Substitutions in a nanobody directed at an Enterocloster core-binding domain

A tyrosine, lying about one helical turn from a histidine, is the landmark of the site examined here. The target is a core-binding (CB) domain-containing protein from Enterocloster, possibly a single domain of it, and the binder is a 125-residue nanobody (VHH).

Target sequence: MIKEFVNYISSKEASDDTIKDYQLALNKIESDCNQDLNNISQDTLKEYIHRMKSAGLTLTTVKHRFYILLAYYKWAVASKYIDVNPVEGIMSEVDKWYAMA

Starting design: DVQLVESGGGLVQPGGSLRLSCAASGRTRGLFAMGWFRQAPGKEREFVVAILTLFDDFDAVSLEGRFTISRDNAKNTVYLQINSLRPEDTAVYYCASTRSLKGLFSWSVEDVDYWGQGTLVTVSS

Co-folded model of the target and the binder:
């Protein structure tokens, strides 16, 4: 579904740089989680955040990546490819989790 | 080809709140994000917060801290809610927008495509 999402943001006249960045990030997340984006659970995404923190990624980088996921999943729900947005609510937990460290 | 008009600045007391507005007009199709910078007297213009505006279902994004950005359903208007105001929040607040995804949480002035004229917020004791 990543190609369909890329077609969607292209239809909104996103810049070429934005399209490339979103496609690369979504492909990387799918590879890092070893799952199709539409099958990824909220628990898998929480574990992914912990892995990224352990790997030394900054809060800013993690939030940027999850904003891309949020845009993808909102589109996927609105397009009826999935029923539930697994990222919903995670953004506030990311901030709190990094603040504790 | 995009015009950003801020409003809502003024004089407020410490501990108060203020809501700034930014209305975008012109060739707004394809704008990726809108956000806010501020410039205090004698300091560099600094990034405050941004929200994605390209996508249809992004009506509001709540960020941690005293600053909350939201988007009006009337479209092309974003708001900055500033709570628990302090004298160090005194600055000219600039609306900003961009057509590219460069650094949403770490914008530099060079990443911004369009600027408003600014609105002054004064927090005085």
């Amino acid at each position: 579904m990543i190609k369909e999402f890329v077609n969607y943001i292209s239809s909104k006249e996103a810049s070429d740089d934005t399209i490339k960045d979103y496609q690369l990030a979504l492909n990387k997340i799918e590879s890092d989680c070893n799952q199709d984006l539409n099958n990824i659970s909220q628990d898998t995404l929480k574990e992914y955040i912990h892995r990224m923190k352990s790997a030394g990624l900054t809060l800013t980088t993690v939030k940027h990546r999850f904003y891309i996921l949020l845009a993808y999943y909102k589109w996927a729900v609105a397009s009826k490819y999935i029923d539930v947005n697994p990222v919903e609510g995670i953004m506030s937990e990311v901030d709190k989790w990094y603040a504790m460290a | 080809d995009v015009q950003l008009v801020e409003s809502g600045g003024g004089l407020v007391q410490p501990g108060g709140s203020l809501r700034l507005s930014c209305a975008a007009s012109g060739r707004t199709r394809g704008l990726f994000a809108m956000g806010w910078f501020r410039q205090a007297p004698g300091k560099e213009r600094e990034f405050v917060v941004a929200i994605l505006t390209l996508f249809d279902d992004f009506d509001a994004v709540s960020l941690e801290g005293r600053f909350t950005i939201s988007r009006d359903n009337a479209k092309n208007t974003v708001y900055l809610q500033i709570n628990s105001l302090r004298p160090e929040d005194t600055a000219v607040y600039y609306c900003a927008s961009t057509r590219s995804l460069k650094g949403l949480f770490s914008w530099s002035v060079e990443d911004v495509d369009y600027w408003g004229q600014g609105t002054l917020v004064t927090v005085s004791s």

All structures and changes in binding come from computational prediction, with no laboratory measurement. Numbering runs sequentially along each chain, not by an antibody scheme. Each candidate is built on and compared with the incumbent, the best design so far. Substitutions are always in the binder.

(1) L52P/G103N is predicted to strengthen binding greatly. The starting design cannot be placed reliably on the target, whereas this candidate has a defined interface. Pro52 in CDR2 rests against target Tyr67. Asn103 in CDR3 hydrogen-bonds to the backbone of target Thr60 and lies against Thr60 and His64. Both substitutions restrict backbone freedom and may help settle the loops, although their contributions cannot be separated here. The candidate becomes the incumbent.

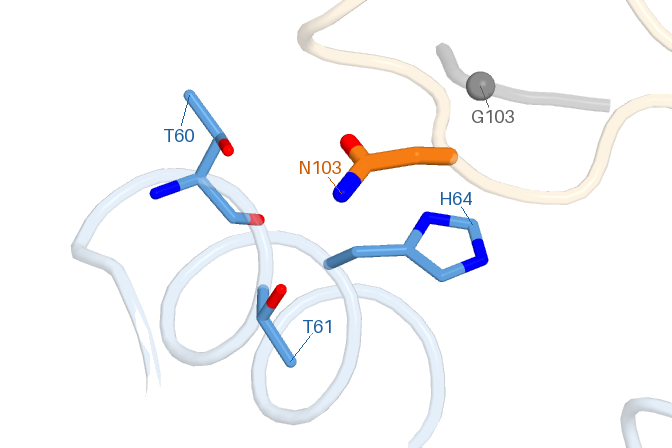
G103N, with the old side chain in gray, the new one in orange, and target Thr60, Thr61 and His64 in blue. Only one of the repeated predictions is pictured each time, with dashes for its possible hydrogen bonds; some don't hold up in repeat predictions, and the text doesn't count them.

(2) S100R ranks far better and is carried forward. Ser100 in CDR3 only grazes target Ser15, Asp17 and Thr18, while the longer, positively charged arginine forms a salt bridge with Asp17. Binder Phe55 and Val61 also gain contact with target Phe5 and Tyr67, respectively, though binder Lys102 gives up its salt bridge to Asp21. A cation at position 100 appears well matched to this acidic stretch of helix.

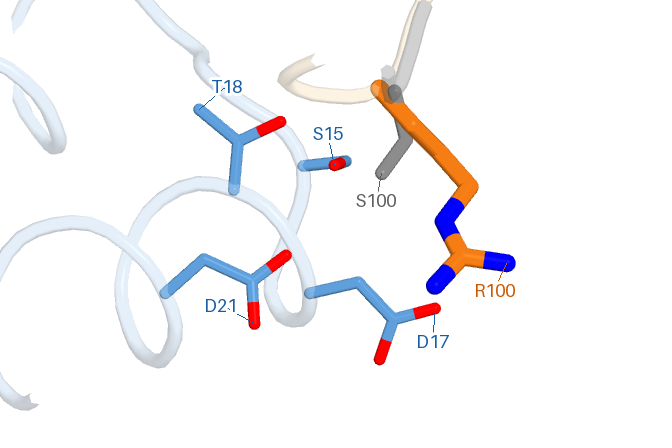
S100R beside target Ser15, Asp17, Thr18 and Asp21.

(3) L54Y is computed to be highly unfavorable. Leu54 in CDR2 sits against Ala14 in a target loop, and with tyrosine in its place the binder no longer has a dependable modelled position. The larger ring may not fit beside this loop, but no contacts are available to confirm that. Leu54 stays.

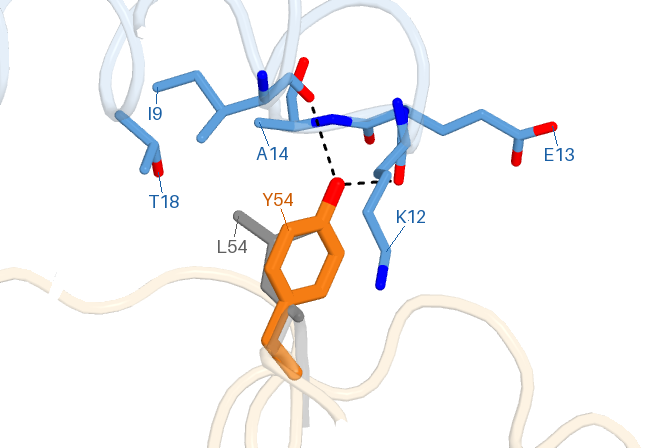
L54Y with target Ile9, Lys12, Glu13, Ala14 and Thr18.

(4) N103L is expected to give a much weaker binder and is not kept. Leucine lies against target Thr60 and His64, but it cannot make the hydrogen bond that Asn103 offers to the Thr60 backbone. Despite some new contacts elsewhere, binder Pro52 and Phe58 lose target Tyr67, and binder Phe55 loses Tyr8. The asparagine may therefore help position the whole binder, including CDR2.

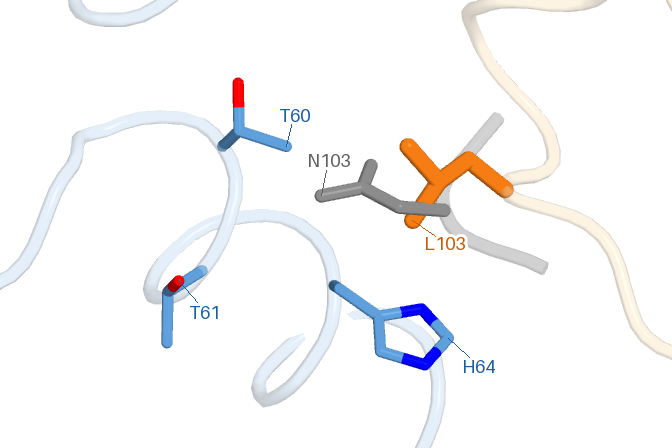
N103L near target Thr60, Thr61 and His64.

(5) F58V/D59L ranks far worse than the incumbent, which stands. Phe58 in CDR2 covers a largely nonpolar patch formed by target Tyr67, Leu70, Ala71 and Lys74, whereas the short valine only brushes Lys74. Leu59 has no lasting contact, so the hydrogen bond from the Asp59 backbone to Tyr67 also disappears. Uncovering the patch is a plausible cost, but either substitution could be responsible.

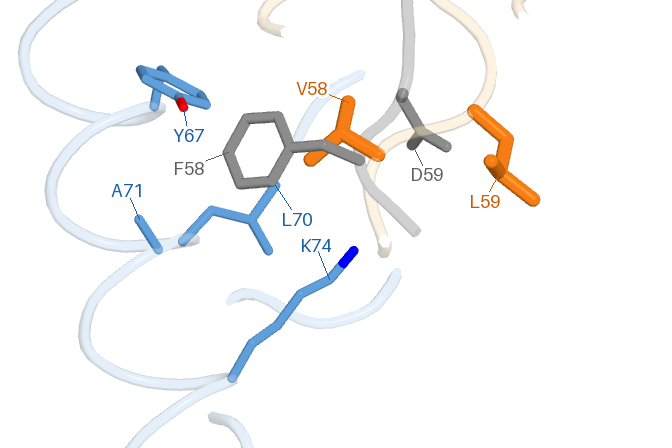
F58V/D59L with target Tyr67, Leu70, Ala71 and Lys74.

(6) R29K/N103L is predicted to weaken binding sharply and is discarded. Lys29 in CDR1 preserves the salt bridge that Arg29 makes with target Glu13. Leu103 again lacks the hydrogen bond to Thr60, and CDR2 loses the same contacts with target Tyr67 and Tyr8 as in candidate 4. N103L thus seems sufficient to explain the outcome, which says little about lysine at position 29.

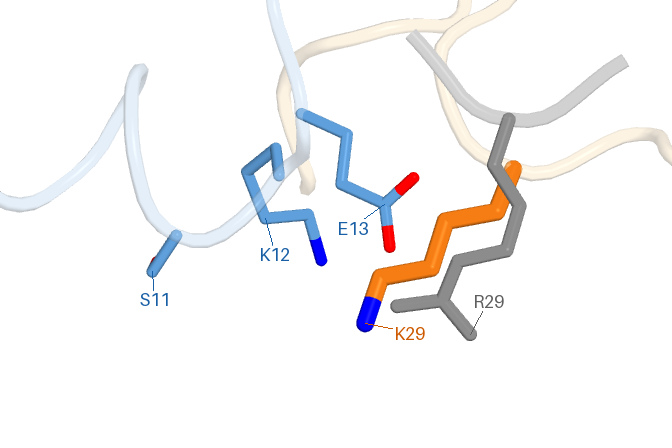
R29K beside target Ser11, Lys12 and Glu13.

(7) R29H/F105E is predicted to be very harmful. His29 touches target Lys12 and Glu13 but, being shorter than arginine and mostly uncharged, forms no salt bridge. In CDR3, Phe105 spans target Thr60, Lys63, His64 and Tyr67. Glutamate gains a salt bridge to Lys63 and still meets Tyr67, yet it loses Thr60 and His64. The new ion pair apparently cannot offset the combined losses, and neither substitution is retained.

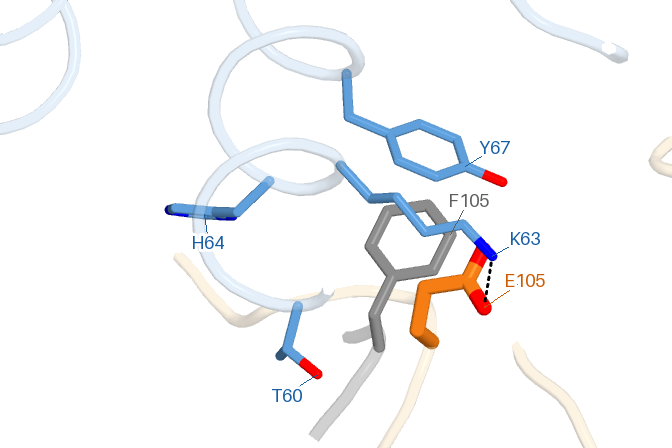
F105E with target Thr60, Lys63, His64 and Tyr67.

(8) For F55Y/F105R, the computed effect is strongly unfavorable, so the incumbent is unchanged. Phe55 in CDR2 normally nestles among target Phe5, Tyr8, Ile9, Tyr22 and Ala71, but this candidate yields no reliable arrangement of the complex. A hydroxyl in that hydrophobic pocket could be costly, as could a positive charge at position 105 near target Lys63. Both explanations are conjectures.

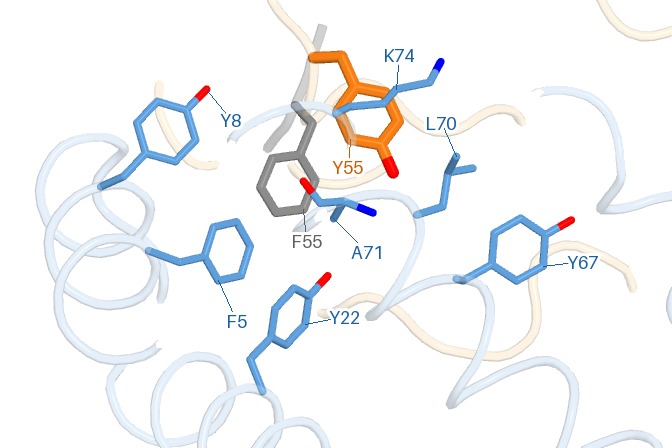
F55Y among target Phe5, Tyr8, Tyr22, Tyr67 and Ala71.

(9) G30L/F58L ranks much worse and is set aside. Gly30 in CDR1 skims the target from Lys12 to Ala14, and leucine finds no stable contact there. Leu58 keeps target Ala71 and Lys74 but no longer reaches Tyr67 or Leu70. New salt bridges form elsewhere, from binder Glu64 to Lys63 and binder Arg100 to Asp21, but they do not appear to compensate. The share of each substitution is unresolved.

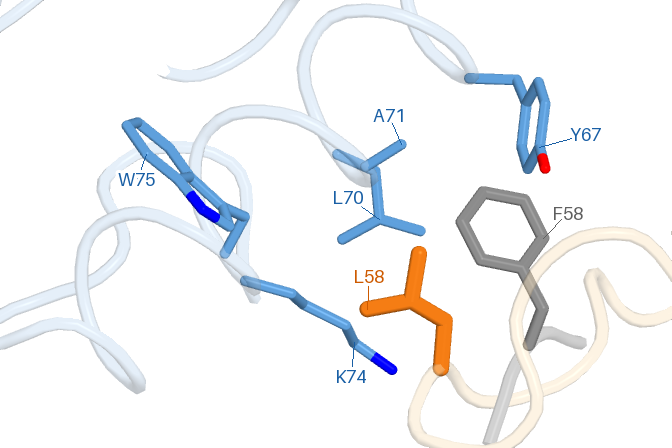
F58L with target Tyr67, Leu70, Ala71, Lys74 and Trp75.

(10) A much weaker binder is expected from L54F/R99L, which is not adopted. Phe54 extends the contact from target Ala14 to Ile9, Lys12 and Glu13, while binder Arg29 loses its close contact with Glu13. In CDR3, the hydrogen bond from the Arg99 backbone to target Thr18 is lost, and Leu99 only brushes Ser15 and Thr18. Taken with candidate 3, this suggests that a ring at position 54 crowds the loop, although R99L may account for the decline.

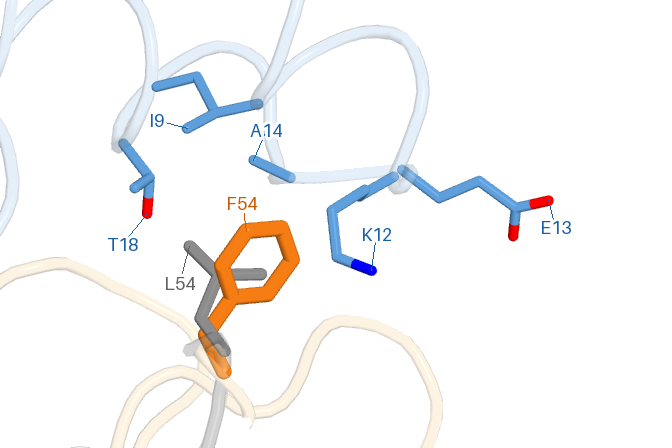
L54F beside target Ile9, Lys12, Glu13, Ala14 and Thr18.

(11) F32Y/F58M is predicted to be helpful and becomes the incumbent. Tyr32 in CDR1 lies against target Tyr22, as the phenylalanine did. Met58 retains the full patch of Tyr67, Leu70, Ala71 and Lys74, which valine and leucine did not, perhaps because its chain is long and flexible. The unchanged contacts do not explain the gain, and it cannot be assigned to either substitution.

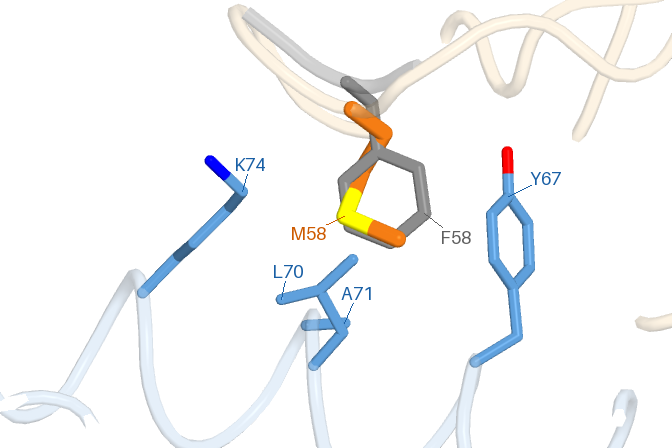
F58M with target Tyr67, Leu70, Ala71 and Lys74.

(12) G30N is predicted to weaken binding substantially, and Gly30 is retained. Where glycine makes only glancing contact, asparagine lies against target Glu13 and hydrogen-bonds to its backbone. However, binder Arg29 loses its close contact with Glu13, binder Phe55 loses Phe5, and the Asp59 backbone loses its bond to Tyr67. A side chain at position 30 may shift the binder at a cost greater than the local gain.

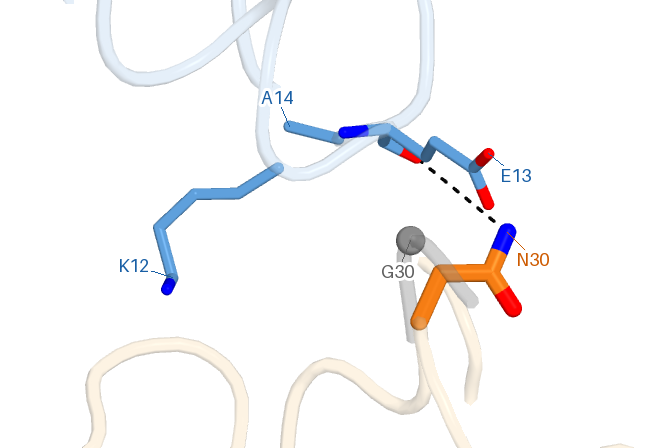
G30N near target Lys12, Glu13 and Ala14.

(13) N103G, a return to the starting residue, ranks far worse and is rejected. Glycine loses the hydrogen bond to the target Thr60 backbone and scarcely reaches His64. Binder Arg100 also loses its salt bridge to Asp17, and binder Val61 leaves Tyr67. Since both a small and a hydrophobic replacement fare badly on their own, the amide of Asn103 is probably what matters.

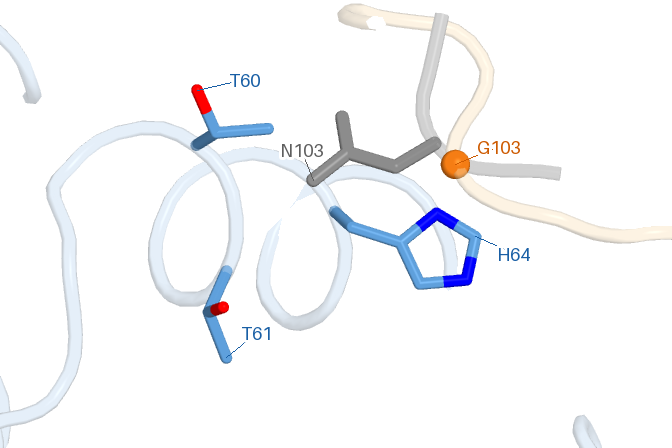
N103G with target Thr60, Thr61 and His64.

(14) L101F/S106D is computed to be unfavorable, though not drastically, and is not carried forward. Phe101 in CDR3 keeps the leucine's backbone hydrogen bond to target Thr18 and its contacts with Asp21, Tyr22 and His64, and it extends to Ile68. Position 106 remains marginal to target Thr60 as either serine or aspartate. Binder Asp57 gains a salt bridge to Lys74, but Arg100 loses its own to Asp17. That loss may outweigh the gains, though its cause is not isolated.

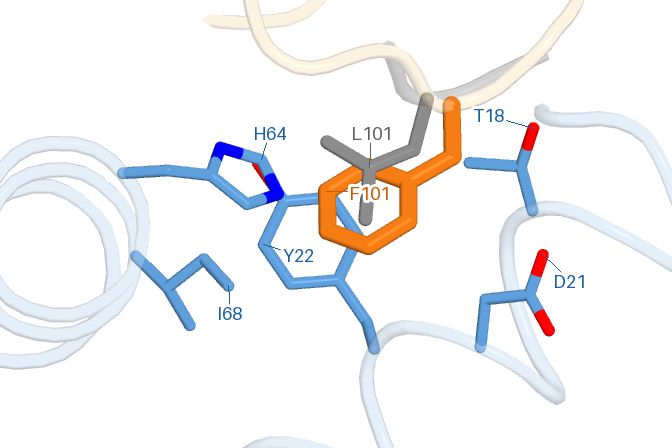
L101F among target Thr18, Asp21, Tyr22, His64 and Ile68.

(15) G30Y is expected to make a far weaker binder, leaving the incumbent in place. The ring settles against target Glu13, but the backbone hydrogen bonds from binder Asp59 to Tyr67 and binder Leu101 to Thr18 are lost. Leucine, asparagine and tyrosine all appear in poorer candidates, the latter two as lone substitutions. Position 30 therefore seems to need the small size or backbone freedom of glycine.

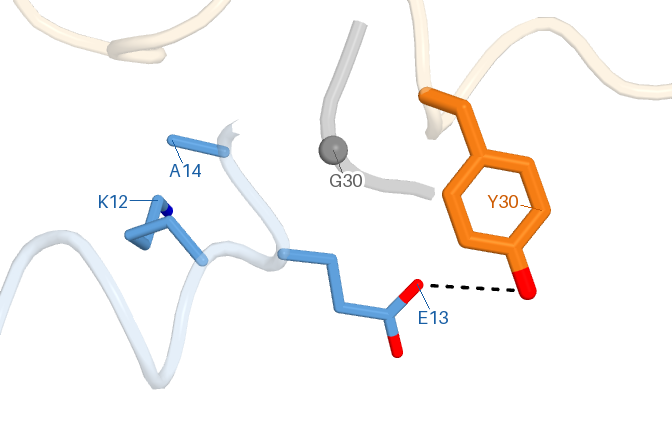
G30Y beside target Lys12, Glu13 and Ala14.

(16) F55Y/R100M is predicted to be markedly harmful and is dropped. Tyr55 stays in the hydrophobic pocket but loses target Phe5. Met100 touches target Asp17 and Thr18, yet as a neutral residue it cannot form the salt bridges that the incumbent's arginine makes with Asp17 and Asp21. This agrees with the value of charge inferred from candidate 2, although F55Y may also contribute.

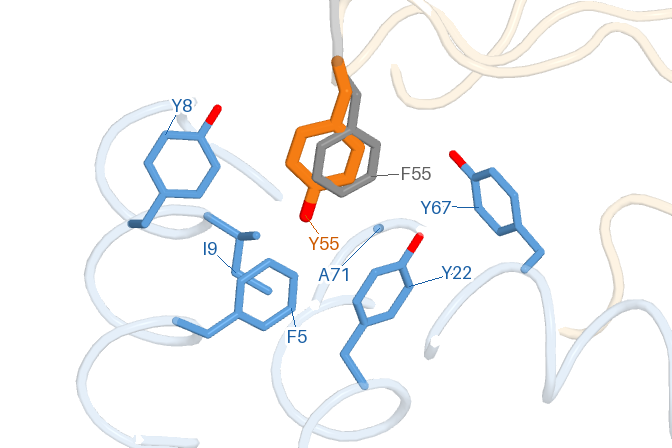
F55Y with target Phe5, Tyr8, Ile9, Tyr22, Tyr67 and Ala71.

The best design overall is candidate 11, which carries F32Y/L52P/F58M/S100R/G103N. It ranks far better than the start, and its interface is predicted with confidence.

Final design: DVQLVESGGGLVQPGGSLRLSCAASGRTRGLYAMGWFRQAPGKEREFVVAIPTLFDDMDAVSLEGRFTISRDNAKNTVYLQINSLRPEDTAVYYCASTRRLKNLFSWSVEDVDYWGQGTLVTVSS

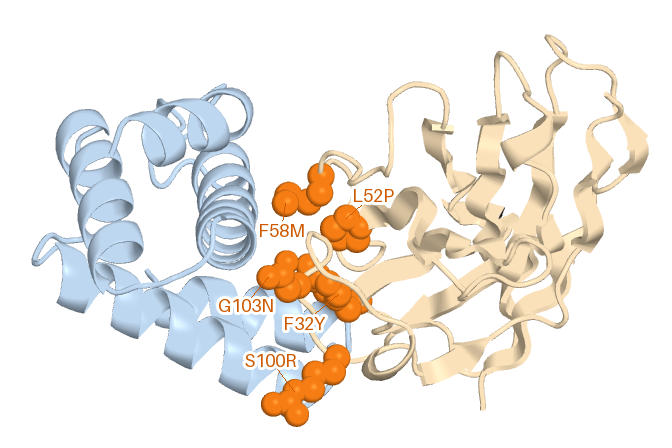
The whole final complex, with the target in pale blue, the binder in pale orange and the side chains that differ from the start as orange spheres.

The predictions favor a binder that surrounds target Tyr67 with nonpolar side chains: Pro52, Met58, framework Val61 and Phe105. Position 58 appears to need enough reach to cover Tyr67 through Lys74, while Phe55 fills the adjacent hydrophobic pocket. Tyr32 and Leu101 meet target Tyr22. The clearest polar preferences are arginine at 100, facing target Asp17 and Asp21, and asparagine at 103, bonded to the Thr60 backbone. Arg29 supplies a further salt bridge to target Glu13.

The predictions disfavor replacing Gly30 or Asn103, or putting an aromatic ring at 54. On the weaker evidence of paired substitutions, they also disfavor branched aliphatic residues at 58, a hydroxyl at 55, a neutral residue at 100 and a charge at 105. Added local contacts bring no predicted benefit in these candidates when the established contacts around target Tyr67 or Asp17 give way.